The site on this target, a DUF1127 domain-containing protein from Alphaproteobacteria, poses a problem of mixed chemistry. Leucine, methionine and valine side chains lie close to glutamate and aspartate on a largely helical surface. A binder has to cover the nonpolar groups without stripping water from a carboxylate and leaving it unpaired. All structures and binding effects described here are computed, and none has been tested experimentally.

Target sequence: MTVRTETFFAGTSLGERIASFRAELAVKAAKRRVYNQTLSELQSLSSRDLNDLGMSRSMIKSVAYEAAYGK

The starting binder is a nanobody (VHH): QVQLQESGGGLVQPGGSLRLSCAASGRTGSVINMSWFRQAPGKEREFVAVAFAVSGFTFYADSVQGRFTVSRDDAKNTVYLQMNSLKPEDTAVYYCAILIRDSSGNNYRYWGQGTQVTVSS

Predicted structure:
């Protein structure tokens, strides 16, 4: 059984740690939104439209991932 | 119905730069993307770059990656292609294209007339 204890850094209040965590969640949510938007746009294209752009349908997830999260 | 007007083509020396513009007019309601293609004499038309309207996602052909930059001005329904470090193999007629979704969910693509880019000493 693992007992979890909260750890506080010296000089950092609980309020500051909560605000930092919320900021991290907001960044993660924004990146996921970019991924989903990009993927949805690519999924809406015909295979011909994708091929015209030099893409295959098998590539669109990796392309959307790079758009959202970088290389 | 949508009309596309390209501009900015011309003659430039190797290593030079040009900026192409393409303005869309008419019923451009739900724009999906705007893109650039090119066709050199005796070759098939090839993809160059695309900018997606909603996400702002951009994508490039390998041959121009790092040298060309596509961008859009949503207020003007205009797409740009900044071409840097131009090479003789970039010589082609450059075509603008727009992909639009109508109210029934069907996609339609419209093409410009093209603008000539010549890279030569």
């Amino acid at each position: 059984m693992t007992v979890r204890t909260e750890t506080f850094f010296a000089g950092t209040s609980l309020g500051e740690r909560i605000a930092s965590f919320r900021a991290e969640l907001a960044v993660k949510a924004a990146k996921r939104r970019v991924y989903n938007q990009t993927l949805s746009e690519l999924q809406s294209l015909s295979s011909r439209d994708l091929n015209d752009l030099g893409m295959s349908r098998s590539m669109i997830k990796s392309v959307a991932y790079e758009a959202a999260y970088g290389k | 119905q949508v009309q596309l007007q390209e501009s900015g083509g011309g003659l430039v020396q190797p290593g030079g730069s040009l900026r192409l513009s393409c303005a869309a007019s008419g019923r451009t309601g739900s724009v999906i993307n705007m893109s650039w293609f090119r066709q050199a004499p005796g070759k098939e038309r090839e993809f160059v770059a695309v900018a997606f309207a909603v996400s702002g996602f951009t994508f490039y052909a390998d041959s121009v990656q790092g040298r060309f930059t596509v961008s859009r001005d949503d207020a003007k329904n205009t797409v740009y292609l900044q071409m840097n470090s131009l090479k003789p193999e970039d010589t082609a007629v450059y075509y603008c294209a727009i992909l639009i979704r109508d109210s029934s969910g069907n996609n339609y693509r419209y093409w410009g007339q093209g603008t000539q880019v010549t890279v030569s000493s």

Residues are numbered sequentially along each chain, not by an antibody scheme. Substitutions are always in the binder. Each design is built on and compared with the reference, the best design so far, which is initially the starting nanobody.

## Design 1: positions 52 and 57

F52->Y + F57->G alters two rings in the binder's CDR2 loop. F52 lies against target E41, L42, L45 and L53, while F57 covers target T38, M55, V63 and A67.

The result is a large predicted loss. The complex cannot be modeled reliably, so the new contacts are unknown. Glycine removes a whole ring and tyrosine brings a hydroxyl toward leucines, and either could be costly.

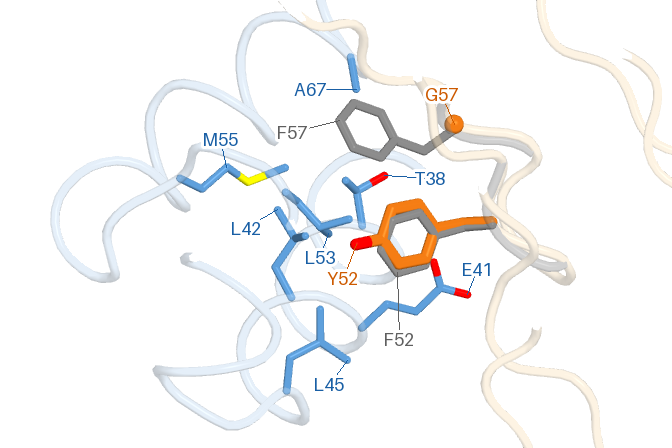
F52->Y + F57->G laid onto the reference pose near target L42, L45, L53 and M55, with old side chains gray, new ones orange and target residues blue. Here and below, any dashes link polar atoms that lie close in one sampled model; only those that persist from model to model count as bonds in the text.

## Design 2: positions 54 and 59

In V54->T + F59->G, both in CDR2, the valine only grazes target Q37 and E41, and the phenylalanine rests on target M55.

The pair is computed to be unfavorable, and its binding geometry is uncertain. Threonine is close to valine in size, so uncovering the methionine seems the likelier cause.

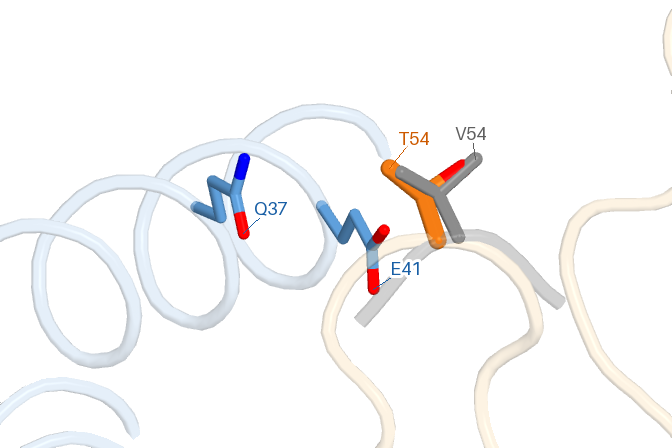
V54->T beside target Q37 and E41.

## Design 3: positions 54 and 59 again

V54->Y + F59->Y replaces the same residues, the valine at the edge of target Q37 and E41 and the ring on target M55.

The calculation favors this design, which becomes the reference. Y54 packs against target E41, and Y59 keeps M55 while reaching V63. Binder F57 also gains target L42, although binder R101 loses its hydrogen bond to target S44. Tyrosine plausibly suits these partly polar surroundings, offering a broad packing face and a tip that tolerates water. The credit cannot be divided between the two.

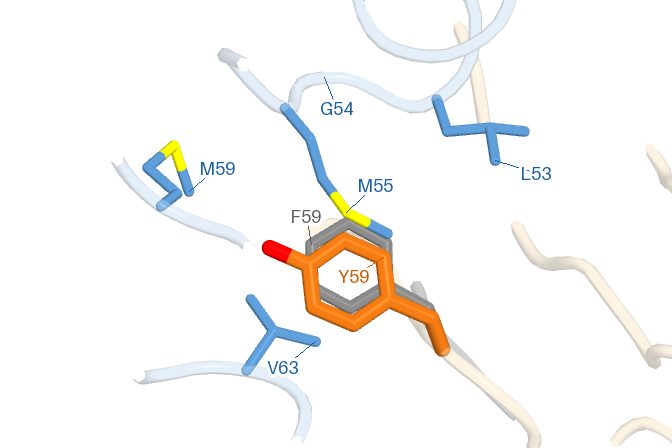
F59->Y among target L53, G54, M55, M59 and V63.

## Design 4: positions 52 and 54

F52->L + Y54->F changes the ring over target E41, L42, L45 and L53, and removes the hydroxyl from the tyrosine against target E41.

This is expected to reduce affinity sharply, and no dependable pose emerges. Leucine is still hydrophobic, so ring size and shape may matter at 52, though the missing hydroxyl could contribute.

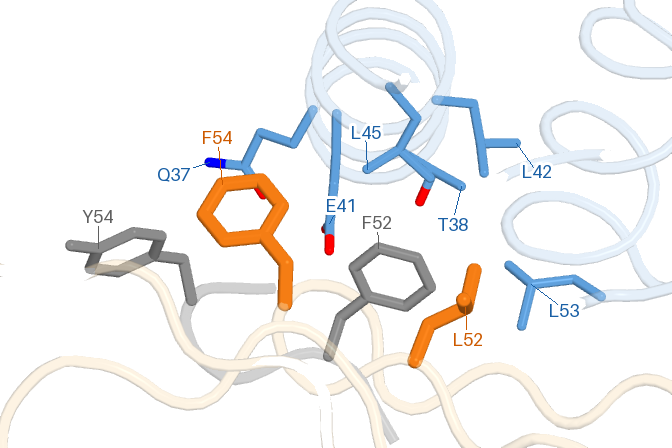
F52->L + Y54->F near target Q37, E41, L42, L45 and L53.

## Design 5: positions 55 and 59

The substitutions are S55->A + Y59->R. Binder S55, in CDR2, hydrogen-bonds to target E41, with backbone as well as side chain involved, and Y59 covers target M55 and V63.

A predicted loss follows. A55 packs on target Q37 and T38 but gives up the bonds to E41. R59 keeps M55 and bonds to the backbone of target L53 and G54, yet leaves V63. Binder R101 regains target S44, while F57 loses target L42. The new polar contacts apparently fail to repay the lost packing and glutamate pairing.

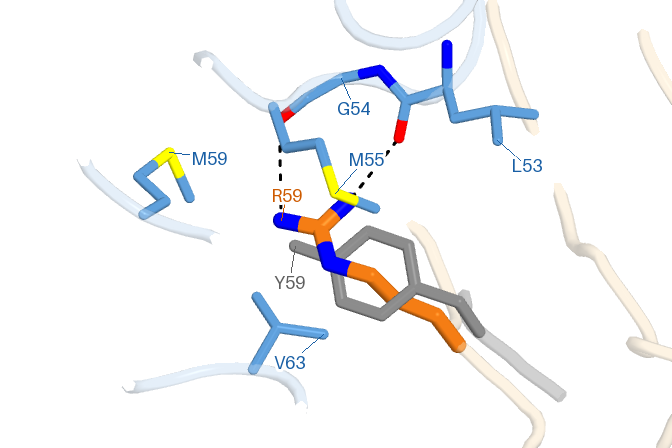
Y59->R among target L53, G54, M55 and V63.

## Design 6: positions 50 and 55

V50->F + S55->R enlarges two CDR2 residues: the valine against target L53 and the serine bonded to target E41.

The calculation strongly disfavors the pair and finds no convincing placement. Arginine can pair with glutamate in principle, but both new side chains may be too bulky for these spaces.

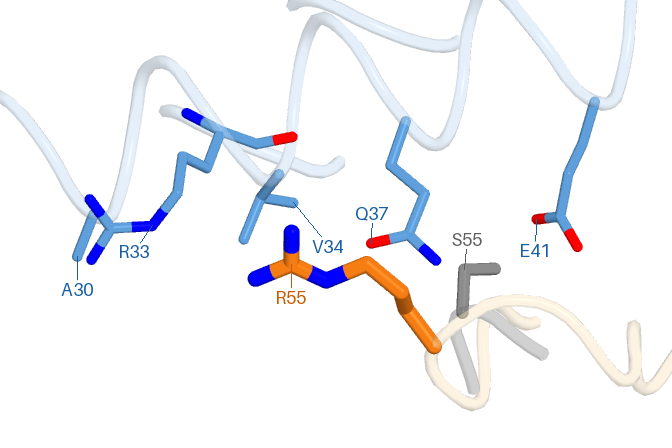
S55->R laid onto the reference pose near target R33, V34, Q37 and E41.

## Design 7: positions 52 and 107

F52->Y + N107->S involves the ring on target E41, L42, L45 and L53, and a CDR3 asparagine that hydrogen-bonds to target D49.

The predicted loss is large, with the pose unresolved. Serine may be too short to reach D49, but the resemblance to design 1 casts suspicion on the tyrosine they share.

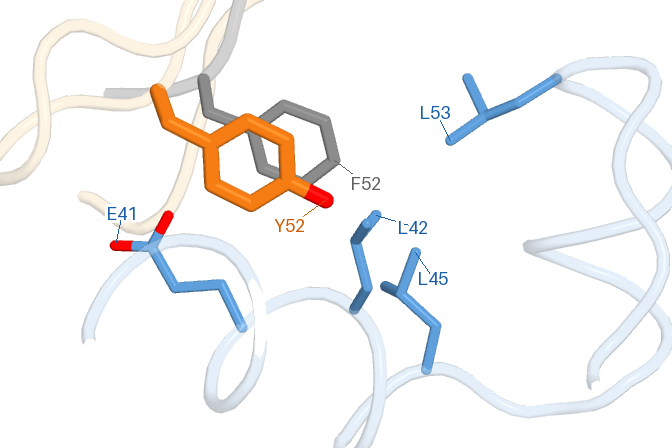
F52->Y beside target E41, L42, L45 and L53.

## Design 8: positions 53 and 59

In A53->S + Y59->F, the CDR2 alanine has no lasting contact with the target, whereas the tyrosine lies on target M55 and V63.

The design is computed to be unfavorable. S53 likewise makes no stable contact. F59 retains M55 but loses V63, and binder F57 loses target L42. This reverses packing gained in design 3, suggesting that tyrosine helps seat the loop, although an indirect effect of the serine remains possible.

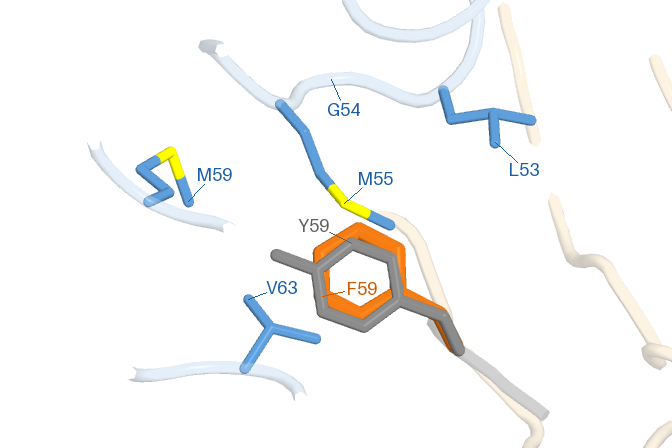
Y59->F near target G54, M55, M59 and V63.

## Design 9: positions 59 and 99

Y59->F + L99->A changes the tyrosine on target M55 and V63 together with a CDR3 leucine that brushes target L45 and D49.

Affinity is expected to fall substantially. F59 packs only on M55, and A99 has no persistent contact. Binder F57 loses target L42, and S55 loses its backbone hydrogen bond to target E41. The penalty exceeds that of design 8, hinting that even a lightly touching side chain at 99 supports the interface.

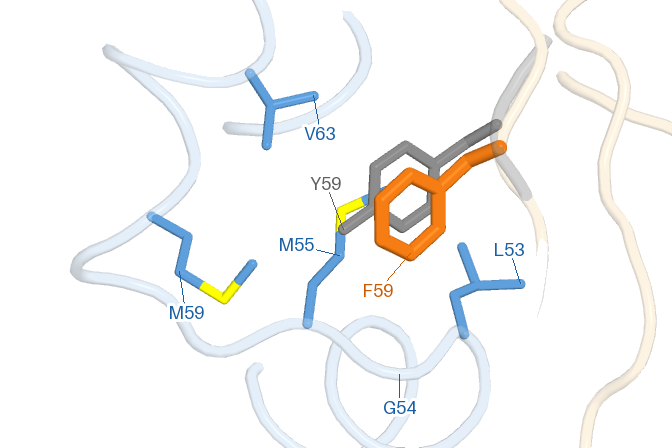
Y59->F with target L53, M55, M59 and V63.

## Design 10: positions 52 and 99

F52->Y + L99->Q adds polarity to the ring over target E41, L42, L45 and L53, and to the position skimming target L45 and D49.

It is strongly disfavored by the calculation, and no trustworthy complex results. Tyrosine at 52 has now accompanied large predicted losses with three different partners, so its hydroxyl probably fits poorly. That leaves the effect of glutamine unclear.

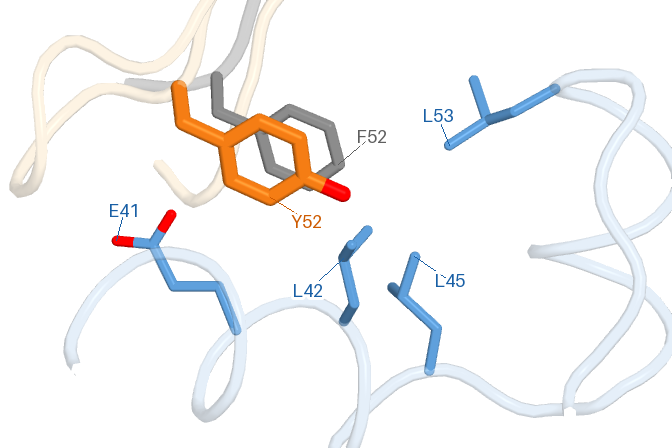
F52->Y against target E41, L42, L45 and L53.

## Design 11: positions 52 and 55

F52->K + S55->L replaces the ring on target E41, L42, L45 and L53 and the serine that bonds to E41.

The combination is computed to be highly unfavorable, with no well-defined binding mode. Lysine would probably bring a charge among leucines, while leucine at 55 offers the glutamate no side-chain hydrogen bond.

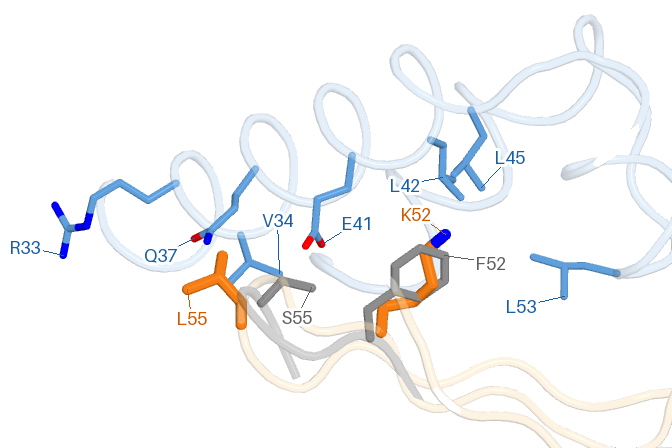
F52->K + S55->L laid onto the reference pose near target Q37, E41, L42, L45 and L53.

## Design 12: positions 33 and 99

N33->Y + L99->K changes a CDR1 asparagine with no regular target contact and the leucine that lightly touches target L45 and D49.

This brings a predicted gain and becomes the reference. Y33 packs on target L45 and L53. K99 forms a salt bridge with target D49, which binder R109 relinquishes. Since the aspartate merely changes partners, the added leucine coverage may matter more, but neither substitution is tested alone.

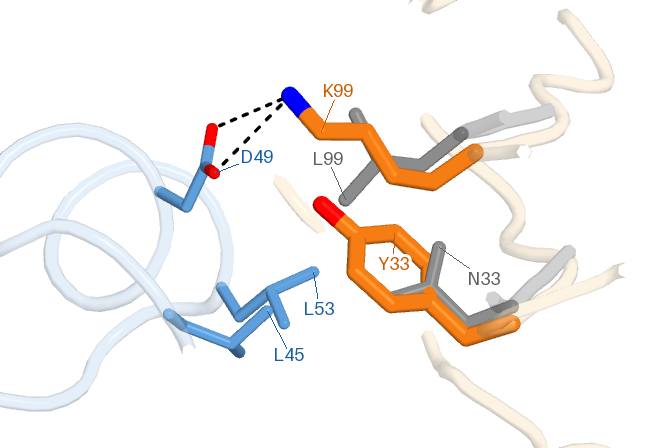
N33->Y + L99->K beside target L45, D49 and L53.

## Design 13: positions 32 and 57

In I32->L + F57->L, the CDR1 isoleucine just reaches target L45, and the phenylalanine covers target T38, L42, V63 and A67.

The pair is expected to enhance affinity and is carried forward as the reference. L32 grazes target E41, and L57 keeps T38, L42 and V63 while releasing A67. Binder F52 gains target M55, Y54 adds a backbone hydrogen bond to target E41, and S55 packs on target T38. Binder framework residue F37 loses target D52. A smaller hydrophobe at 57 may let CDR2 settle closer, though L32 could share responsibility.

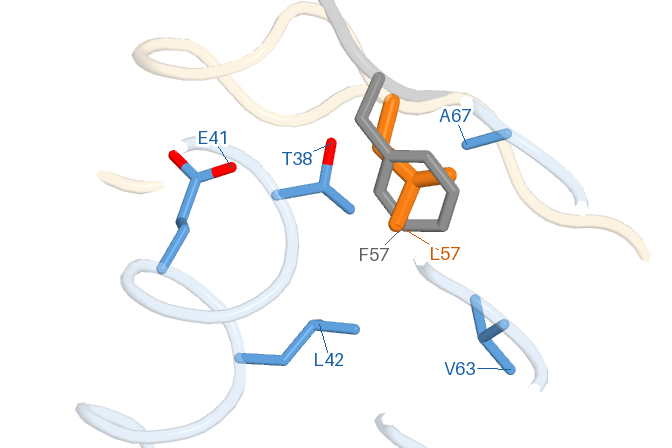
F57->L among target T38, E41, L42, V63 and A67.

## Design 14: histidines at 54 and 59

Y54->H + Y59->H replaces two tyrosines. Y54 now packs on target Q37 and E41 and makes a backbone hydrogen bond to E41, while Y59 covers target M55 and V63.

The calculation disfavors the exchange. H54 only skims Q37 and E41, and H59 keeps M55 without V63. Histidine's smaller, more polar ring seems unable to cover the same surface.

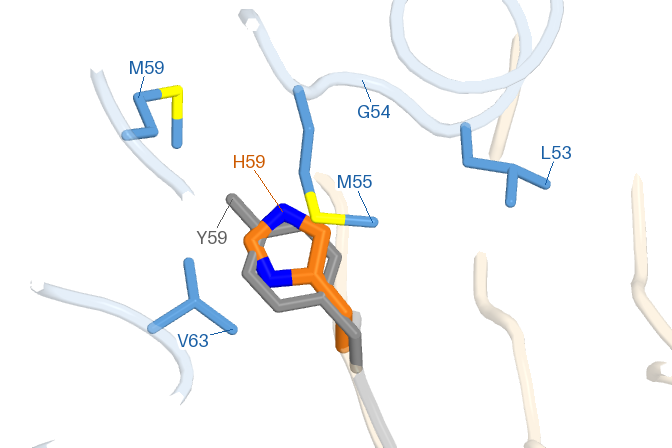
Y59->H near target G54, M55, M59 and V63.

## Design 15: positions 53 and 55

A53->W + S55->Y introduces two large rings. The alanine sits at the fringe of target E41, and the serine packs on target T38 and hydrogen-bonds to E41.

A large loss is predicted. W53 finds no consistent contact, and Y55 packs on target Q37 without bonding to E41. Binder F52 loses target M55, and Y54 loses Q37 and its backbone bond to E41, although binder F37 recovers target D52. The bulk probably displaces the loop.

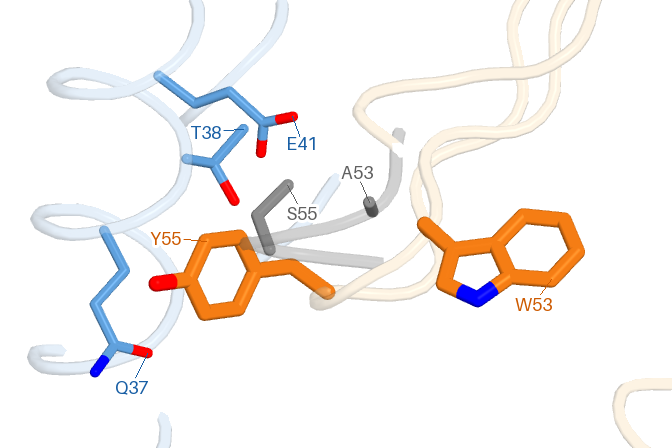
A53->W + S55->Y beside target Q37, T38 and E41.

## Design 16: positions 52 and 59

F52->P + Y59->F alters the ring spanning target E41, L42, L45, L53 and M55, and the tyrosine on target M55 and V63.

Affinity is expected to drop steeply, and the complex has no reliable arrangement. Proline removes the aromatic face and constrains the backbone, likely compounding the cost suspected for F59.

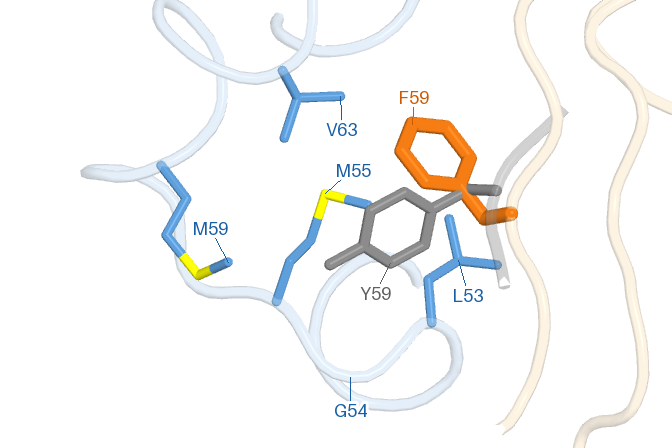
Y59->F near target L53, G54, M55 and V63.

## Design 17: positions 52 and 99

F52->V + K99->N shortens the residue covering target E41, L42, L45, L53 and M55, and the lysine paired with target D49.

The calculation strongly disfavors this design and leaves its pose uncertain. Valine probably cannot span the leucines, and neutral asparagine cannot form a salt bridge.

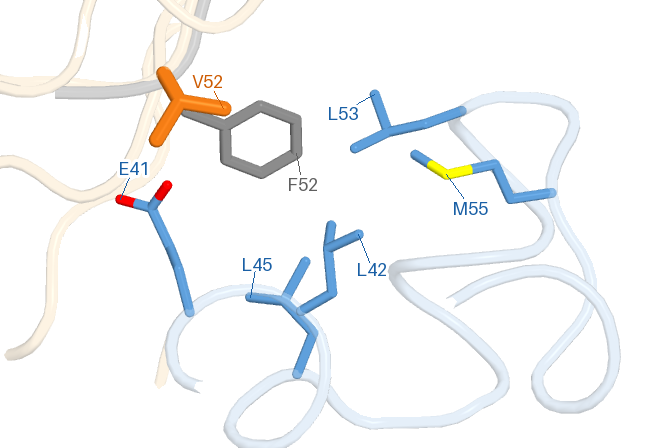
F52->V laid onto the reference pose with target E41, L42, L45, L53 and M55.

## What the target asks of a binder

Design 13 is the best overall, with a confidently modeled interface and a large predicted gain over the start. It carries I32->L + N33->Y + V54->Y + F57->L + F59->Y + L99->K.

Final sequence: QVQLQESGGGLVQPGGSLRLSCAASGRTGSVLYMSWFRQAPGKEREFVAVAFAYSGLTYYADSVQGRFTVSRDDAKNTVYLQMNSLKPEDTAVYYCAIKIRDSSGNNYRYWGQGTQVTVSS

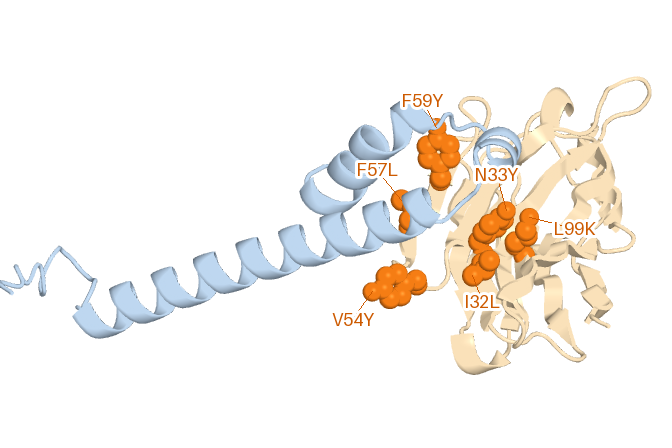
The final complex, with the target pale blue, the binder pale orange and side chains that differ from the start as orange spheres.

The predictions favor a hydrophobic center built around binder F52, which covers target L42, L45, L53 and M55. Every design replacing it suffers a large predicted loss, though always with a second substitution. Binder Y33 adds packing on L45 and L53, and framework F47 and the compact V50 also meet L53. Beside this center, the favored combination has leucine at 57 against target T38, L42 and V63, and tyrosine at 59 across target M55 and V63.

For the acidic residues, the calculations favor well-placed partners: tyrosine at 54 and a small hydrogen-bonding serine at 55 for target E41, lysine at 99 for target D49, and arginine at 109 for target D52. Because all substitutions come in pairs, these individual preferences are inferences. The predictions argue against adding a hydroxyl or charge at 52, shrinking the side chains at 52, 59 or 99, cutting 57 down to glycine, and crowding 50, 53 or 55 with bulky residues.